# Nanobody mutations against a DUF2203 family protein

The target is a DUF2203 family protein from a Chloroflexota bacterium.

Target sequence: MDAANETLPEAREILTVLAEHRLELIRLRDRLLELQNGDDAGGGGEALGRRDVAVADEKRLRLRMQGIIDQMQASVARLEELSITLRDIQTGLIDFPALVAGRQICLCWRLGEDQIEWWHELSEGFGGRRRLSELE

Starting nanobody, numbered sequentially along the chain: QVQLQESGGGLVQPGGSLRLSCAASGSSLKFPVMGWYRQDPGKGRELVALILKAGIGNYAGSVKGRFTISRDNAKNTVYLEMSSLKPEDTAVYYCNAVYSGRYEPNTQFWGQGTQVTVSS

All structures are computer models, and every effect on binding is predicted from them rather than measured.

1. Q: What does K53R, in CDR2, do to the starting design? A: It is predicted to improve binding. Lys53 makes a backbone hydrogen bond to target Ser83. Arg53 keeps it, hydrogen-bonds to the backbone of target Glu80 and lies against Glu81. Its broad, positively charged tip probably suits this acidic helix. K53R is carried forward in the running best.

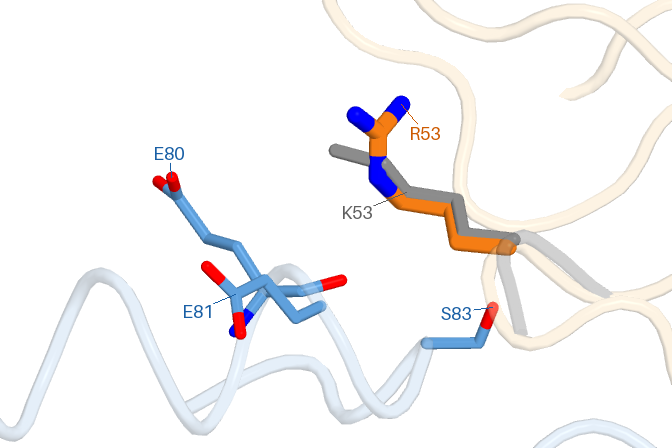
K53R beside Glu80, Glu81 and Ser83, with the old side chain gray, the new one orange and target residues blue. Here and below, any dashes link polar atoms that lie close in one sampled model; only those that persist from model to model count as bonds in the text.

2. Q: How does A54V, next door in CDR2, fare? A: The candidate is less likely to bind, by the model. Ala54 only grazes target Glu81, whereas Val54 rests on target Leu82. That hydrophobic pairing looks reasonable, so the contacts leave the setback unexplained. Ala54 stays.

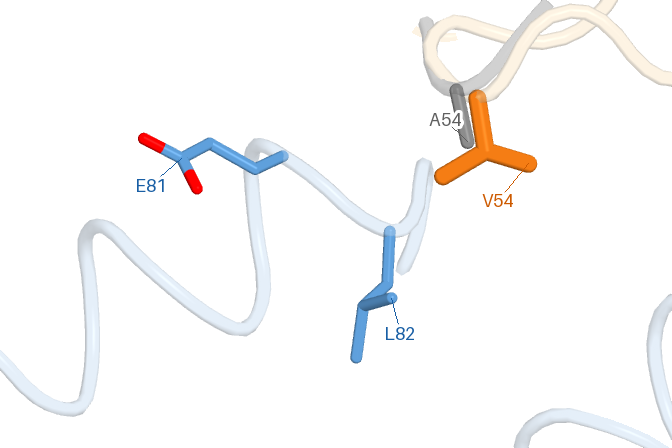
A54V with target Glu81 and Leu82.

3. Q: What follows from G57A/S100A, in CDR2 and CDR3? A: The predicted effect is positive. Position 57 has no lasting target contact before or after, and Ala100 sits against target Thr85 as Ser100 does. Elsewhere, binder Asn96 gains a hydrogen bond to target Gln104. Alanine may stiffen CDR2 or suit the threonine's methyl group, but neither mutation can be credited alone. Both join the running best.

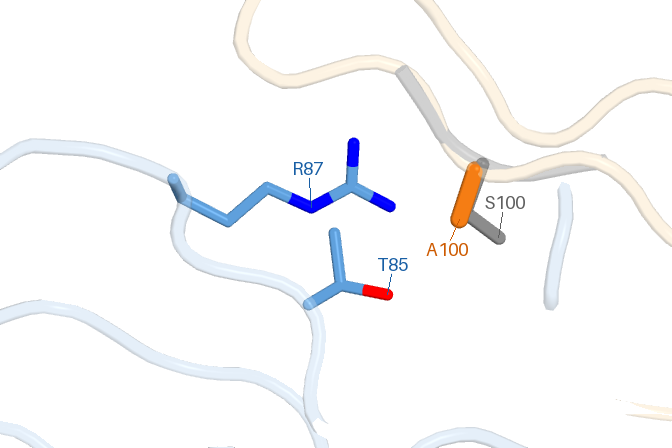
S100A with target Thr85 and Arg87.

4. Q: What happens with R53S in CDR2? A: It is predicted to impair binding greatly. Ser53 hydrogen-bonds to target Ser83 and the Glu80 backbone, and binder Ala54 adds a backbone bond to Ser83. However, position 53 no longer covers target Glu81, binder Pro32 leaves Ser83, and binder Ile56 leaves target Ala3. The new bonds apparently cannot replace arginine's reach and charge, and Arg53 is kept.

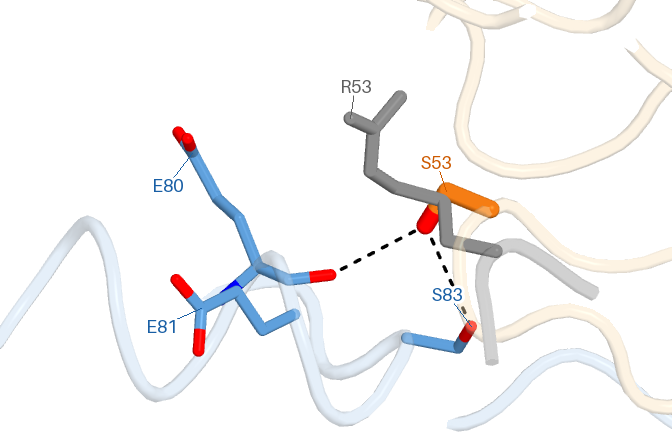
R53S with target Glu80, Glu81 and Ser83.

5. Q: How does P32S/V33A, in CDR1, compare with the running best? A: It is much less likely to bind, by the model. Ser32 retains the backbone bond to target Ser83 but not proline's packing, while Ala33 still meets target Pro97. Binder Leu47 and Leu50 shift their contacts, and the binder loses both Lys30's salt bridge to target Glu80 and Asn96's bond to target Gln104. Smaller side chains may loosen CDR1, though their separate effects are unknown. Neither is kept.

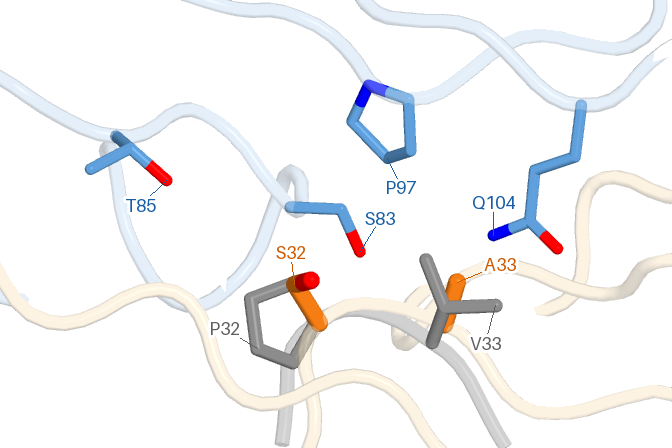
P32S/V33A with target Ser83, Thr85, Pro97 and Gln104.

6. Q: What is the effect of R53Y in CDR2? A: It is predicted to be strongly deleterious. Like arginine, Tyr53 lies against target Glu81 and bonds to Ser83 through its backbone. Yet binder Pro32 and Ile56 lose their contacts, as with R53S, despite gains at binder Ala54 and Arg102. Bulk alone seems insufficient, which points to arginine's charge and shape. Arg53 remains.

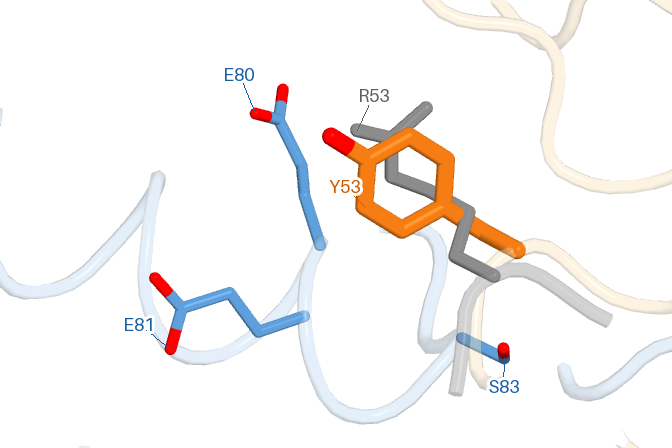
R53Y with target Glu80, Glu81 and Ser83.

7. Q: How does N58H/N106K, spanning CDR2 and CDR3, turn out? A: The predicted effect is strongly negative. In the running best, Asn58 touches target Leu99, while Asn106 rests on target Leu122 and hydrogen-bonds to its backbone. The candidate cannot be placed reliably on the target, so its contacts are unknown. Either larger side chain might crowd the interface, and both are dropped.

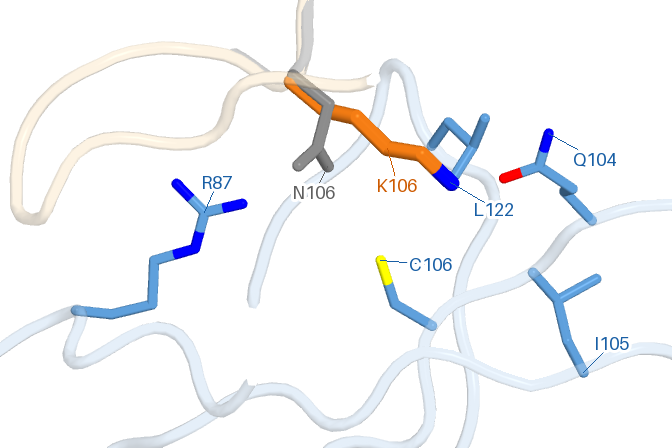
N106K, overlaid on the earlier design's pose, with target Arg87, Gln104, Ile105, Cys106 and Leu122.

8. Q: What does V33T do in CDR1? A: It is predicted to impair binding severely. Threonine keeps valine's contact with target Pro97 and adds a hydrogen bond to target Gln104. Binder Ala54 gains a backbone bond to target Ser83, but binder Pro32 and Ile56 disengage from the target. The similar shapes of valine and threonine suggest that polarity is the problem. Val33 stays.

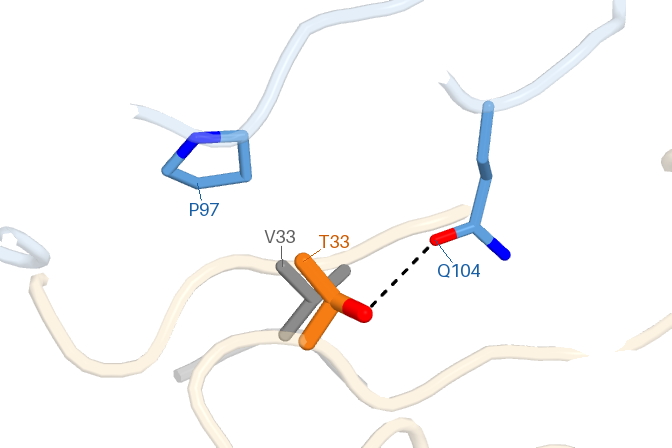
V33T with target Pro97 and Gln104.

9. Q: How does A54V fare now that Ala57 and Ala100 are present? A: It is again predicted to be deleterious. Valine once more trades alanine's faint touch on target Glu81 for contact with target Leu82. A branched side chain might strain this CDR2 turn, but the contacts do not show that. The running best is unchanged.

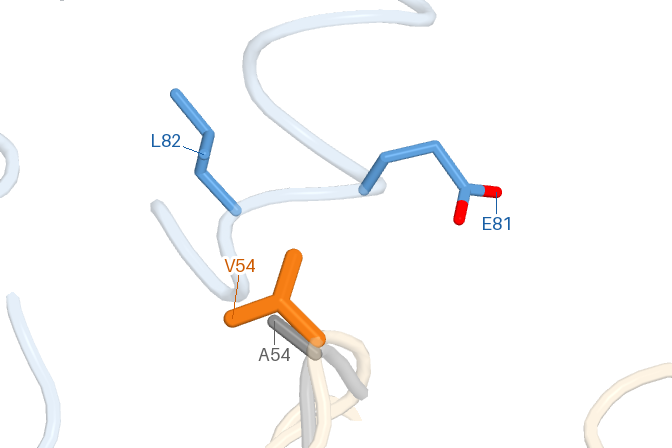
A54V with target Glu81 and Leu82.

10. Q: What comes of N106D in CDR3? A: By the model, this candidate is far less likely to bind. Asn106 hydrogen-bonds to the backbone of target Leu122, whereas the aspartate version yields no dependable complex. Aspartate is about the same size but cannot donate a side-chain hydrogen bond, and its charge may be costly to bury. It is discarded.

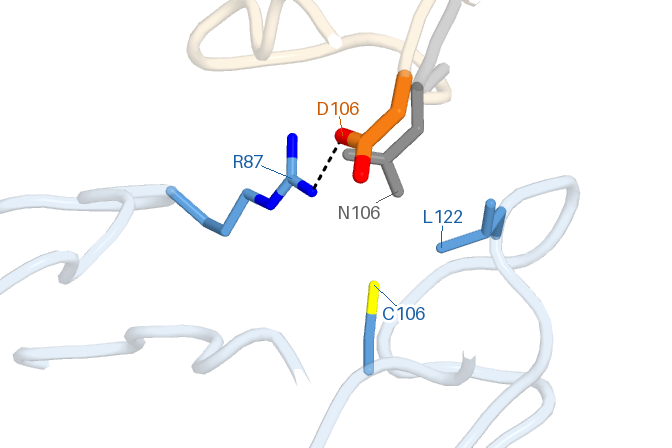
N106D with target Arg87, Cys106 and Leu122.

11. Q: What does P32N/G101R, in CDR1 and CDR3, bring? A: The predicted effect is sharply negative. Asn32 gives up proline's hold on target Ser83 for a hydrogen bond to target Thr85. Arg101 keeps glycine's backbone bond to target Arg87, and binder Arg102 gains contact with target Leu86. Binder Lys30 and Asn96 lose their polar links, as in the other candidate lacking Pro32. This suggests that proline organizes CDR1, although Arg101 could share the blame. Neither is adopted.

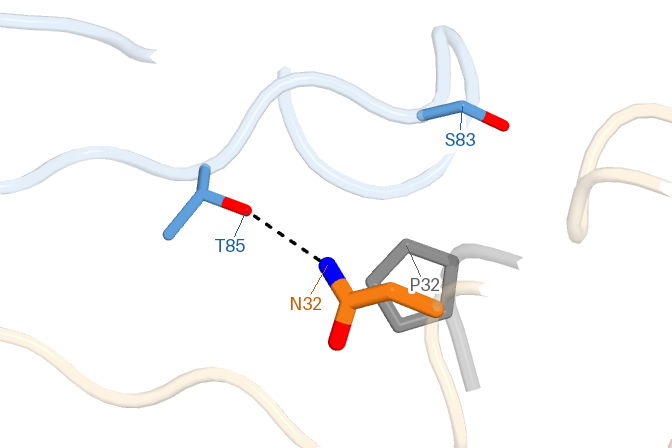
P32N with target Ser83 and Thr85.

12. Q: Where does V33F/R53L, in CDR1 and CDR2, leave the design? A: It is much less likely to bind, by the model. No trustworthy arrangement emerges to replace Val33's contact with target Pro97 or Arg53's with target Glu81 and Ser83. Phenylalanine may be too large, and leucine removes the charge beside the acidic helix. Either could be responsible, and both are set aside.

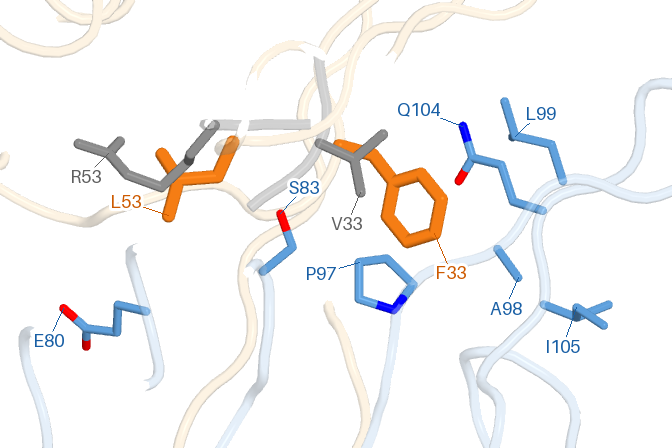
V33F/R53L with target Glu80, Ser83, Pro97, Ala98, Leu99, Gln104 and Ile105.

13. Q: What is the result of Y103K in CDR3? A: It is predicted to be highly deleterious. Tyr103 only brushes target Arg87, yet with lysine the binder's placement becomes uncertain. So light a contact does not explain the loss. The ring may support the loop, or lysine may repel Arg87. Tyr103 is retained.

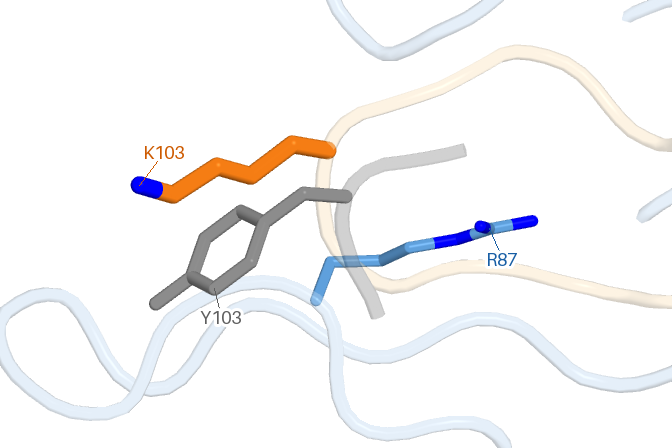
Y103K with target Arg87.

14. Q: How does L50R/A100P, in CDR2 and CDR3, perform? A: The pair is predicted to impair binding greatly. Leu50 lies against target Gln104 and Ala100 against target Thr85, but the candidate has no convincing fit. Arginine could bury a charge, and proline could distort the backbone next to binder Gly101. The causes cannot be separated, and the running best stands.

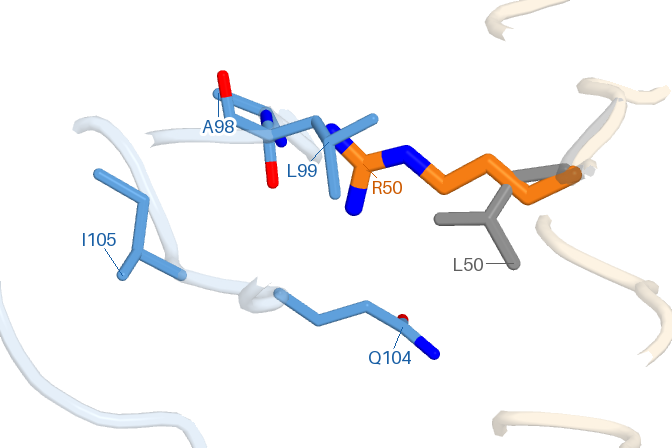
L50R, overlaid on the earlier design's pose, with target Ala98, Leu99, Gln104 and Ile105.

15. Q: What about V33K/L50I, in CDR1 and CDR2? A: Its predicted effect is strongly negative. Val33 and Leu50 present nonpolar surfaces to target Pro97 and Gln104, respectively, and the mutated binder finds no reliable position. Lysine beside Pro97 would fit the distaste for polarity suggested by V33T, though isoleucine's different branching may also matter. Neither mutation is kept.

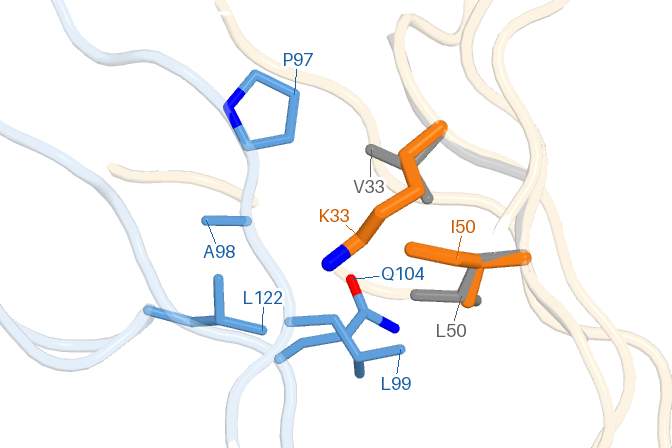
V33K/L50I, overlaid on the earlier design's pose, with target Pro97, Ala98, Leu99, Gln104 and Leu122.

16. Q: What does N96S do at the base of CDR3? A: It is predicted to impair binding. Asn96 hydrogen-bonds to target Gln104, while serine, probably too short to reach, makes no consistent target contact. Binder Gln108 also slips off target Leu122. Asn96 stays.

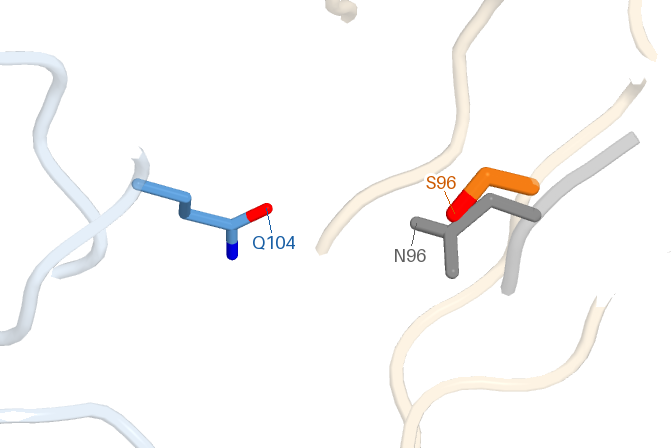
N96S with target Gln104.

17. Q: How does N106R fare in CDR3? A: The model makes it far less likely to bind. Asparagine fits against target Leu122, but arginine leaves the complex poorly defined. A long, positive side chain may lack room so close to target Arg87, consistent with the earlier lysine candidate. It is not carried forward.

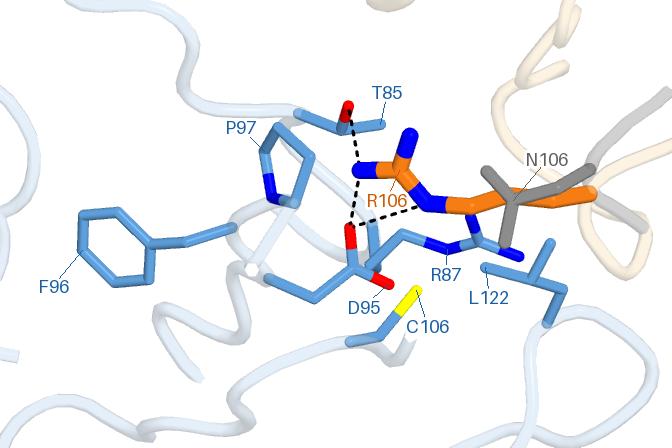
N106R with target Thr85, Arg87, Asp95, Phe96, Pro97, Cys106 and Leu122.

18. Q: What is the effect of N106G in CDR3? A: It is predicted to be beneficial. Asparagine's contacts with target Leu122 give way to a hydrogen bond directly between the two backbones. Glycine probably lets the loop approach more closely while avoiding the charge of aspartate, lysine or arginine. This candidate becomes the running best.

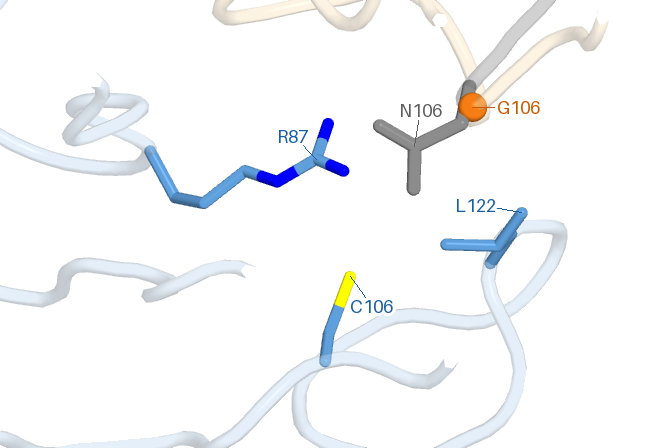
N106G with target Arg87, Cys106 and Leu122.

The best design overall carries K53R/G57A/S100A/N106G. It has a confidently modelled interface and is predicted to be far more likely to bind than the starting nanobody.

Final sequence: QVQLQESGGGLVQPGGSLRLSCAASGSSLKFPVMGWYRQDPGKGRELVALILRAGIANYAGSVKGRFTISRDNAKNTVYLEMSSLKPEDTAVYYCNAVYAGRYEPGTQFWGQGTQVTVSS

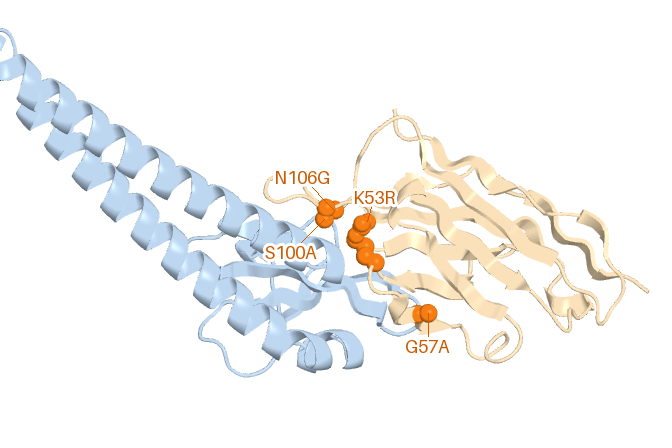
The final complex, with the target pale blue, the binder pale orange and side chains that differ from the start as orange spheres.

The predictions favor positive side chains at the target's acidic helix, with binder Arg53 and Lys30 engaging Glu80. They favor a nonpolar center, where binder Pro32, Val33, Leu47, Leu50 and Leu52 cover target Ser83, Pro97, Leu99 and Gln104. That glutamine also takes hydrogen bonds from binder Tyr37 and Asn96. In CDR3, small residues and backbone bonds do well: binder Ala100 meets target Thr85, binder Gly101 and Glu104 bond to target Arg87, and binder Gly106 pairs with target Leu122.

On the binder, the predictions argue against polarity at position 33, charge at 106, valine at 54, serine at 96, lysine at 103 and giving up Arg53. Replacing Pro32 or Leu50 also looks risky, although each is changed only alongside another mutation. An added hydrogen bond or hydrophobic contact is not enough on its own, especially when established contacts elsewhere are lost.